# Fitting a helical minibinder to a DUF3846 protein

A surface that mixes greasy and charged side chains poses an awkward problem: a binder has to cover the nonpolar parts without stranding charges away from water. The site on this target, a DUF3846 domain-containing protein from Lachnospiraceae, is such a surface, with aromatic and aliphatic residues among aspartates, a lysine and exposed backbone. Every structure and every change in binding described here was computed, not measured.

Target sequence: MKQEKIQAYLLRVNKLSGVVYKGYLAEVDNILEAEQRYVNYDEPHGLIAVVSITDKIDVICNDEGKLKNFPMNRFFVDDDGGVWDLLVGNAMCVRHNKDGEFTSILPEDIPVIEKHLVPIYPQGLIDYDESEERL

Starting binder, 79 residues: MFSFNAKSRDDIFEMLLYGLQEQLEFILEMQGASEEEIKEKTEFLTDKYRELKDKYDKGEITDLEAAQALAEAKPELLQ

Co-folded model of the target and the binder:
């Protein structure tokens, strides 16, 4: 089997409305397909960036999102509370192992992710309703 | 302290301002706003950015507080 299913922490923003959703765990069957369908909004062969927020946790996002005017999602925040980058578009948070393979986010990772990826608006996040969008 | 480098486009707070202004302009154009109204509201965001950056530079607020306060100004301008 080429790839096991993994649990990713999804940071979704609607491309058209700019609505920023509360993060949530989802099972990802094929991370390469999710990169194109979810991170790149169904544009095939879109460029992907992998940005580390801790030694174990990576953020998969679009490498050209700022040039493509993807909607603003989160601020990247360091351990001292400093903002160091702006996340645009959909993102998947994952772990990786020593072999560089992506692995599942654990429930204890969620507070760490939320500390390092702070919504651009201090309130107003809503739960994602899967009936509105497909992953 | 988070440090902005000398390249103008690497400034995260400045990038936030430009992103907010671009989205504001787009929405106002779709609503039929005049060029004068668009200019006034985008200049308001610029003024807010300067105010918040000054408070941040003085240590009165954090950079996250400044960034979120700037972002909230956009929906206020759309009512």
């Amino acid at each position: 089997m080429k790839q096991e299913k993994i649990q990713a922490y999804l940071l979704r923003v609607n491309k058209l409305s700019g609505v920023v959703y509360k993060g949530y765990l989802a099972e990802v069957d094929n991370i390469l397909e999710a990169e194109q369908r979810y991170v790149n909004y169904d544009e095939p062969h879109g460029l992907i960036a992998v940005v580390s927020i801790t030694d174990k946790i990576d953020v998969i996002c679009n490498d050209e999102g700022k040039l493509k005017n993807f909607p603003m999602n989160r601020f990247f925040v360091d351990d001292d509370g400093g903002v160091w980058d702006l996340l645009v578009g959909n993102a998947m948070c994952v772990r990786h192992n020593k072999d560089g393979e992506f692995t599942s986010i654990l429930p204890e990772d969620i507070p760490v992710i939320e500390k390092h990826l702070v919504p651009i608006y201090p309130q107003g996040l809503i739960d994602y309703d899967e009936s509105e969008e497909r992953l | 302290m988070f440090s902005f480098n000398a390249k103008s486009r690497d400034d995260i707070f400045e990038m936030l301002l430009y992103g907010l202004q671009e989205q504001l302009e787009f929405i106002l154009e779709m609503q039929g706003a005049s060029e004068e109204e668009i200019k006034e509201k985008t200049e308001f965001l610029t003024d807010k950015y300067r105010e918040l950056k000054d408070k941040y530079d003085k240590g009165e607020i954090t950079d996250l507080e400044a960034a979120q306060a700037l972002a909230e100004a956009k929906p206020e301008l759309l009512q």

The binder met the target through helix 1 and helix 3. Each round tested substitutions in the best binder so far, which I'll call the working design.

## 1. I12N, Q68M and A71I

I12, in helix 1, lay against target V83, W84 and D85. In helix 3, Q68 touched target F75 and P122 and hydrogen-bonded to the P119 backbone, while A71 met target Y121. When I12N, Q68M and A71I were introduced, predicted binding weakened, and the starting design stayed.

The variant could not be placed reliably on the target. Making position 12 polar or removing the glutamine's hydrogen-bonding amide could each have hurt, but the effects were inseparable.

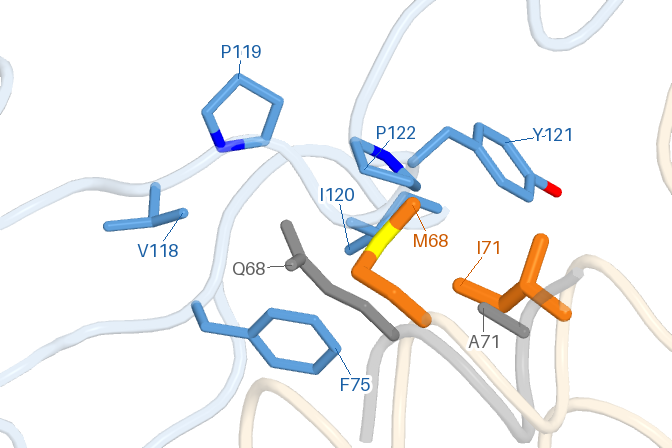
Q68M and A71I near target F75, P119, Y121 and P122, with the variant laid onto the earlier pose (old side chains gray, new ones orange, target residues blue). In every panel, a dashed line is a polar contact in that particular model; the text follows the consensus of the predictions, so the two can differ.

## 2. F2S

F2, in a loop at the binder's N-terminus, only grazed target W84. By the model's reckoning, the F2S variant bound about as well as the working design, and it was not kept.

Serine made no lasting contact, so the aromatic ring had probably contributed little.

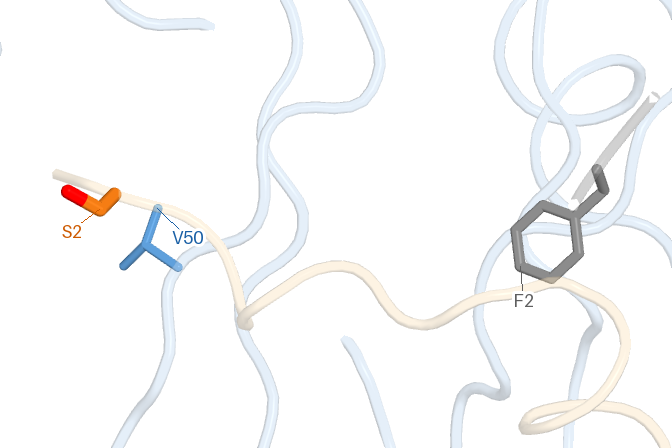
F2S and target V50, with the old binder laid onto the new pose.

## 3. G19M

G19, in helix 1, had only a glancing contact with target M72. G19M yielded a binder predicted to grip more firmly, and it became the working design.

The methionine settled against target M72 and L86. Its flexible, nonpolar side chain likely covered surface that glycine had left open, and it also suits a helix better. The gain came despite binder K74 losing a hydrogen bond to target Y121.

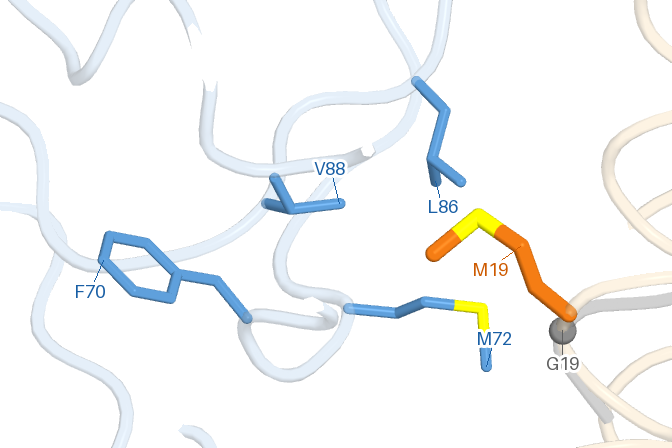
G19M beside target F70, M72, L86 and V88.

## 4. L20Y and D63N

L20, in helix 1, rested on target M72. D63, in helix 3, touched target G82 and V83 and hydrogen-bonded to the V83 backbone. With L20Y and D63N, the modelled interaction was undermined, so neither was carried forward.

Tyrosine still reached M72, and asparagine kept the backbone bond, though not the G82 contact. Binder L16 even gained target L86. These contacts did not clearly explain the decline.

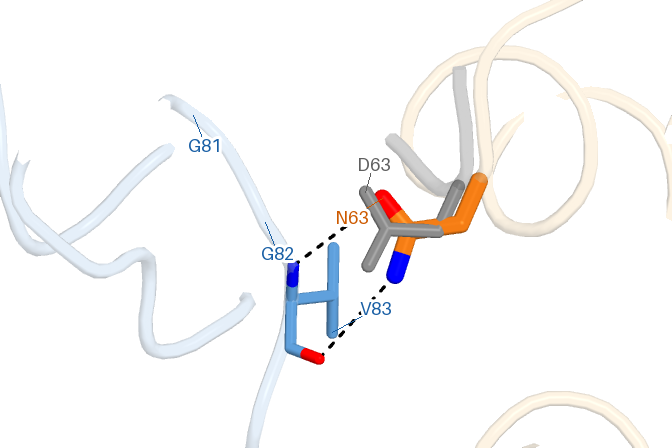
D63N beside target G81, G82 and V83.

## 5. D63N and A71V

This round paired D63N, at the bond to the target's V83 backbone, with A71V, where alanine touched target Y121. The predicted outcome was essentially no change, and the working design stood.

Asparagine preserved the aspartate's contacts, and valine reached target I120 as well as Y121. Since D63N was tolerated here, L20Y became the likelier cause of the previous decline.

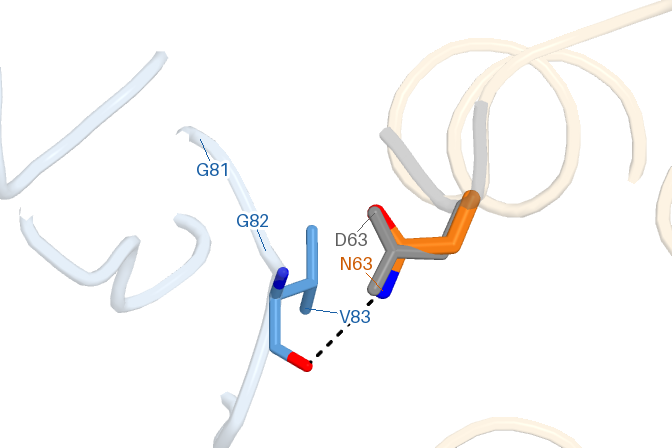
D63N with target G81, G82 and V83.

## 6. M19G and D63N

M19 lay across target M72 and L86, and D63 held the target's V83 backbone. When M19G and D63N went in together, computed binding weakened, and the pair was dropped.

N63 kept the same contacts, whereas glycine lost L86 and hardly reached M72. Together with round 3, this pointed to the missing methionine.

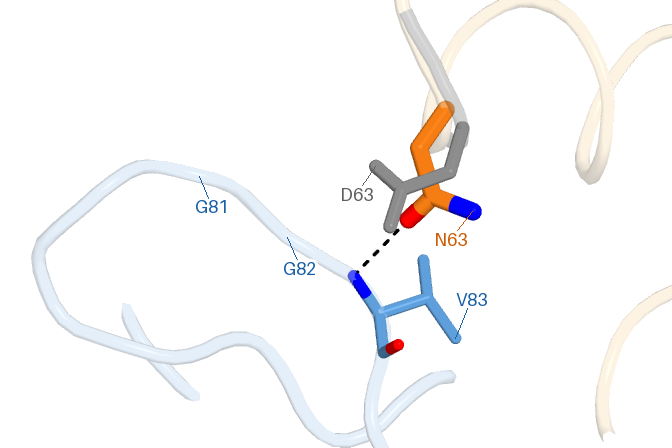
D63N next to target G81, G82 and V83.

## 7. E22D, D63Q and Q68R

E22, in helix 1, brushed target N69. D63 and Q68 bonded to the target backbone at V83 and P119, respectively. The model rated the E22D, D63Q and Q68R variant a weaker binder, and it was set aside.

Both backbone bonds survived, and R68 added target V118, but Q63 lost G82 and D22 had no steady partner. Placing arginine's charge among nonpolar residues may have been costly, though nothing isolated that effect.

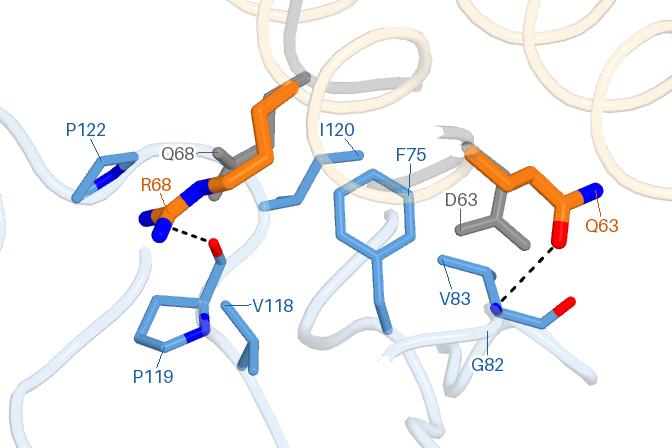
Q68R and D63Q among target F75, G82, V83, V118, P119 and P122.

## 8. R9V, M19D and Q23L

In helix 1, R9 formed a salt bridge with target D78, touched G82 and V83, and bonded to the V83 backbone. M19 covered target M72 and L86, while Q23 skimmed target F70, P71 and M72. R9V, M19D and Q23L yielded a binder predicted to grip far less firmly, and all were discarded.

No dependable binding pose emerged. Valine cannot form a salt bridge, and aspartate would bring charge to a greasy patch, so either could have contributed.

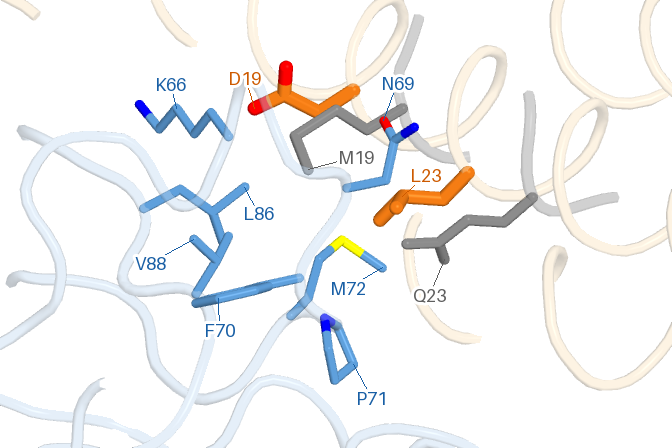
Q23L and M19D near target F70, P71, M72 and L86.

## 9. S8R and A67M

S8, in helix 1, had no lasting target contact, and A67, in helix 3, touched target F75. Due to S8R and A67M, the predicted interaction was reinforced, and this variant became the working design.

R8 formed a salt bridge with target D85 and a hydrogen bond to the W84 backbone. M67 spanned target F75 and V83, and binder K74 regained its bond to target Y121. Both charge pairing and fuller nonpolar coverage plausibly helped, but neither substitution was tested alone.

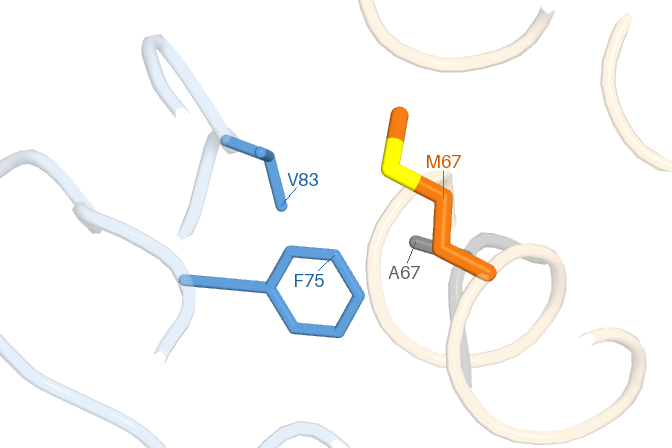
A67M beside target F75 and V83.

## 10. R8M, L20D and Q23I

R8 engaged target D85 and the W84 backbone, L20 leaned on target M72, and Q23 grazed target P71 and M72. The binder received R8M, L20D and Q23I. The computed result was a steep decline, and the working design was retained.

M8 had no steady partner, while D20 and I23 scarcely reached M72. Binder M15 also lost target L86, and the K74 bond disappeared. Removing a charge pair while making a nonpolar contact acidic probably compounded the damage.

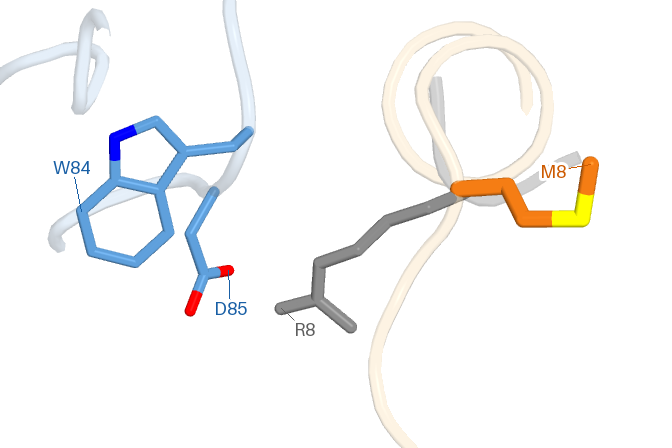
R8M near target W84 and D85.

## 11. L64I

L64, in helix 3, nestled against target F75, V83 and V118. When L64I was introduced, predicted binding was left essentially unchanged, so leucine stayed.

Isoleucine kept V118 and traded the others for target V77, and several contacts elsewhere slipped, including binder Q68 against target F75. This patch apparently accepted either aliphatic shape.

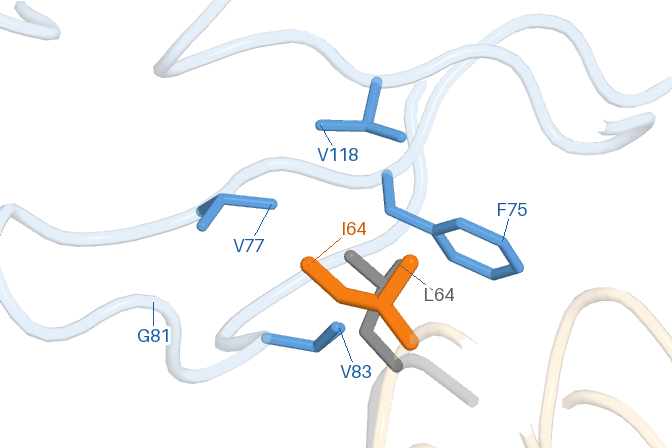
L64I among target F75, V77, V83 and V118.

## 12. M67E and Q68F

M67 covered target F75 and V83. Q68 touched target F75 and P122 and bonded to the P119 backbone. By the model's reckoning, the M67E and Q68F variant was a far weaker binder, and it was not adopted.

Its position on the target was too uncertain to assign contacts. Glutamate would face nonpolar side chains, and phenylalanine's ring could not replace the glutamine's hydrogen bond; either might account for the loss.

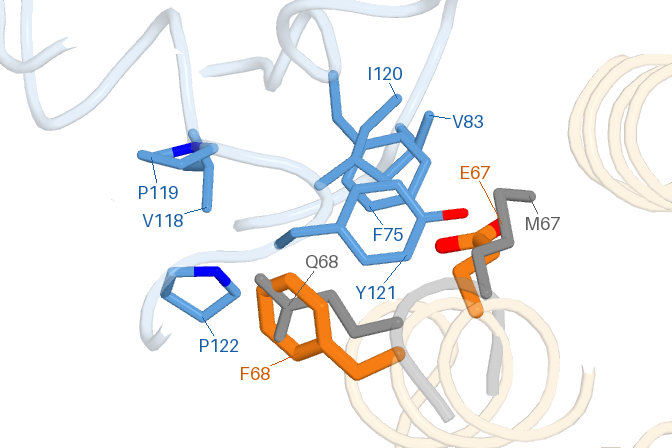
Q68F and M67E near target F75, V83, P119 and P122.

## 13. R9N, L20K and A71R

In this working design, R9 only brushed target V83, L20 rested on target M72, and A71 met target I120 and Y121. R9N, L20K and A71R gave a binder expected to hold far less firmly, so none was kept.

The model found no convincing pose. Long, charged side chains had replaced nonpolar ones on both helices, a plausible cause, although R9N could also have mattered.

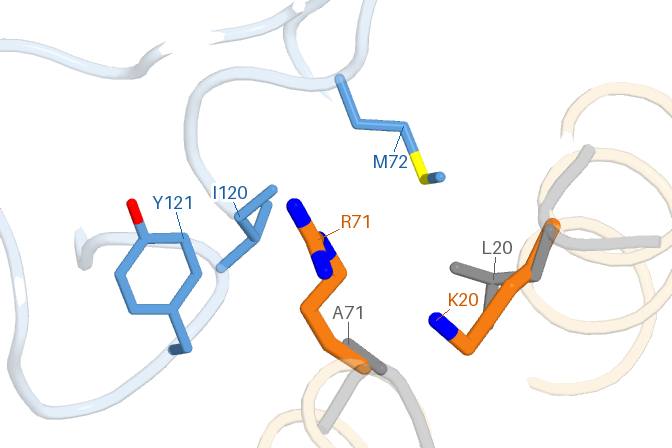
A71R and L20K with target M72, I120 and Y121.

## 14. L20K

Here L20, lying against target M72, was changed by itself. Due to L20K, the modelled interaction was undermined, and leucine remained.

Lysine still touched M72, while binder K74 lost its bond to target Y121. Tyrosine, aspartate and lysine at position 20 had now all appeared in variants with poorer predictions, suggesting that M72 suits a moderately sized, wholly nonpolar partner. The milder drop than in round 13 implied that R9N or A71R had added to that loss.

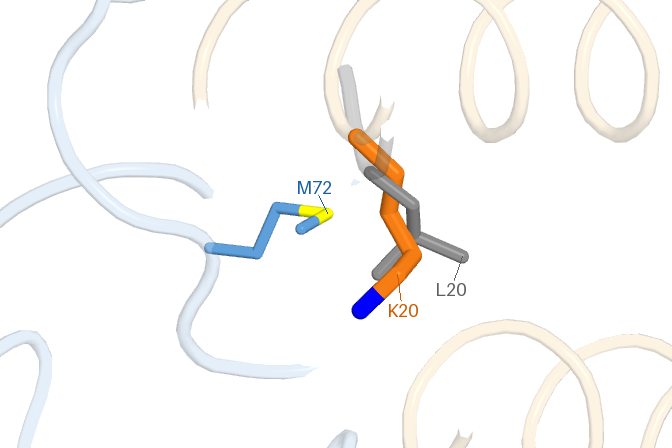
L20K beside target M72.

## 15. M15E and E22I

In helix 1, M15 lay against target K66 and L86, and E22 now hydrogen-bonded to target N69. The substitutions were M15E and E22I. The predicted outcome was no real change, and the working design stood.

E15 kept both contacts and added a salt bridge to K66, but sat close to the like-charged target D85. I22 only grazed N69, and binder M19 gained target V88. Gains and losses may have cancelled.

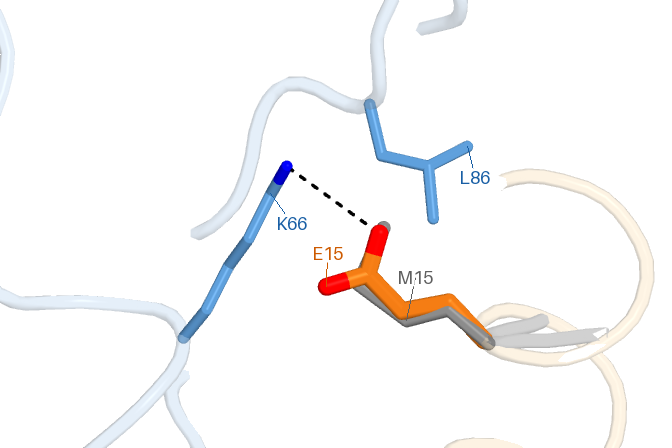
M15E beside target K66 and L86.

## 16. N5K, M15E and D63N

N5, in helix 1, had no steady partner. M15 touched target K66 and L86, and D63 touched target V83 and bonded to its backbone. When N5K, M15E and D63N were introduced, predicted binding improved, making this the working design.

K5 formed a salt bridge with target D80, E15 paired with target K66 while remaining near D85, and N63 kept the backbone bond. Binder R9 recovered target D78 and G82, although the binder's A71 and K74 both lost target Y121. Better charge matching around the acidic loop was a likely reason, but no substitution could be credited individually.

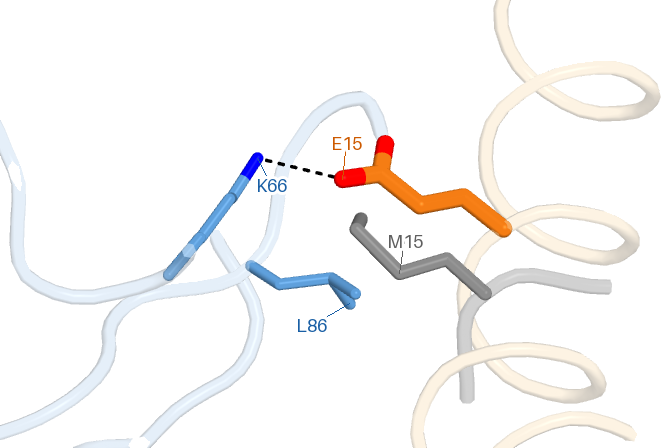
M15E with target K66 and L86.

## 17. I61V

I61, in a binder loop, had no persistent contact with the target. The model judged the I61V variant about as good a binder as the working design, and isoleucine stayed.

Valine made no lasting contact either, so trimming a methyl group here presumably left the interface alone.

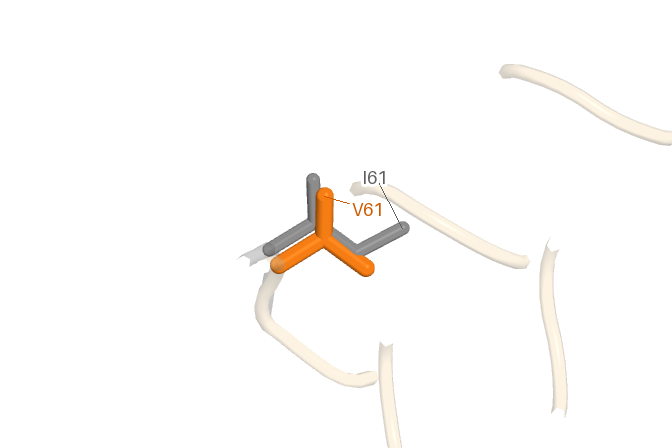
I61V, with no target residue close enough to be drawn.

## What this target wants from a binder

The best design came from round 16 and carried N5K, S8R, M15E, G19M, D63N and A67M. It was predicted to bind far better than the start, with a confidently modelled interface.

Final binder: MFSFKAKRRDDIFEELLYMLQEQLEFILEMQGASEEEIKEKTEFLTDKYRELKDKYDKGEITNLEAMQALAEAKPELLQ

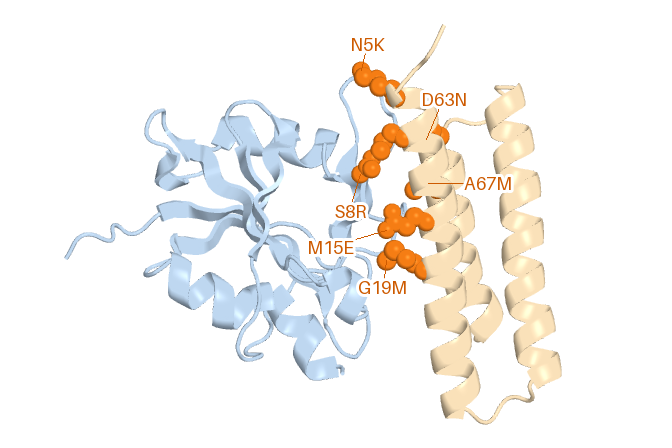
The final complex, with the target pale blue, the binder pale orange and side chains that differ from the start as orange spheres.

The predictions favored a nonpolar center. Binder L16, M19 and L20 covered target M72, with L16 and M19 also reaching L86, and binder I12 lay against target W84, D85 and L86. Binder L64 and M67 covered target F75 and V83. The evidence from single substitutions supported methionine over glycine at 19, leucine over lysine at 20, and either leucine or isoleucine at 64.

Around that center, the favored design paired binder K5, R8 and R9 with target D80, D85 and D78, respectively, and binder E15 with target K66. Binder N63 and Q68 bonded to the target backbone at V83 and P119, with aspartate also serving at 63. Binder E72 and P75 met target Y121, whereas the K74 bond to it proved dispensable, and loop positions 2 and 61 seemed to matter little.

The predictions argued against charge at binder positions 19, 20 and 67, and against giving up the arginines at 8 and 9, the isoleucine at 12 or the glutamine at 68. Apart from L20K, those warnings rested on combined substitutions, so they are less certain.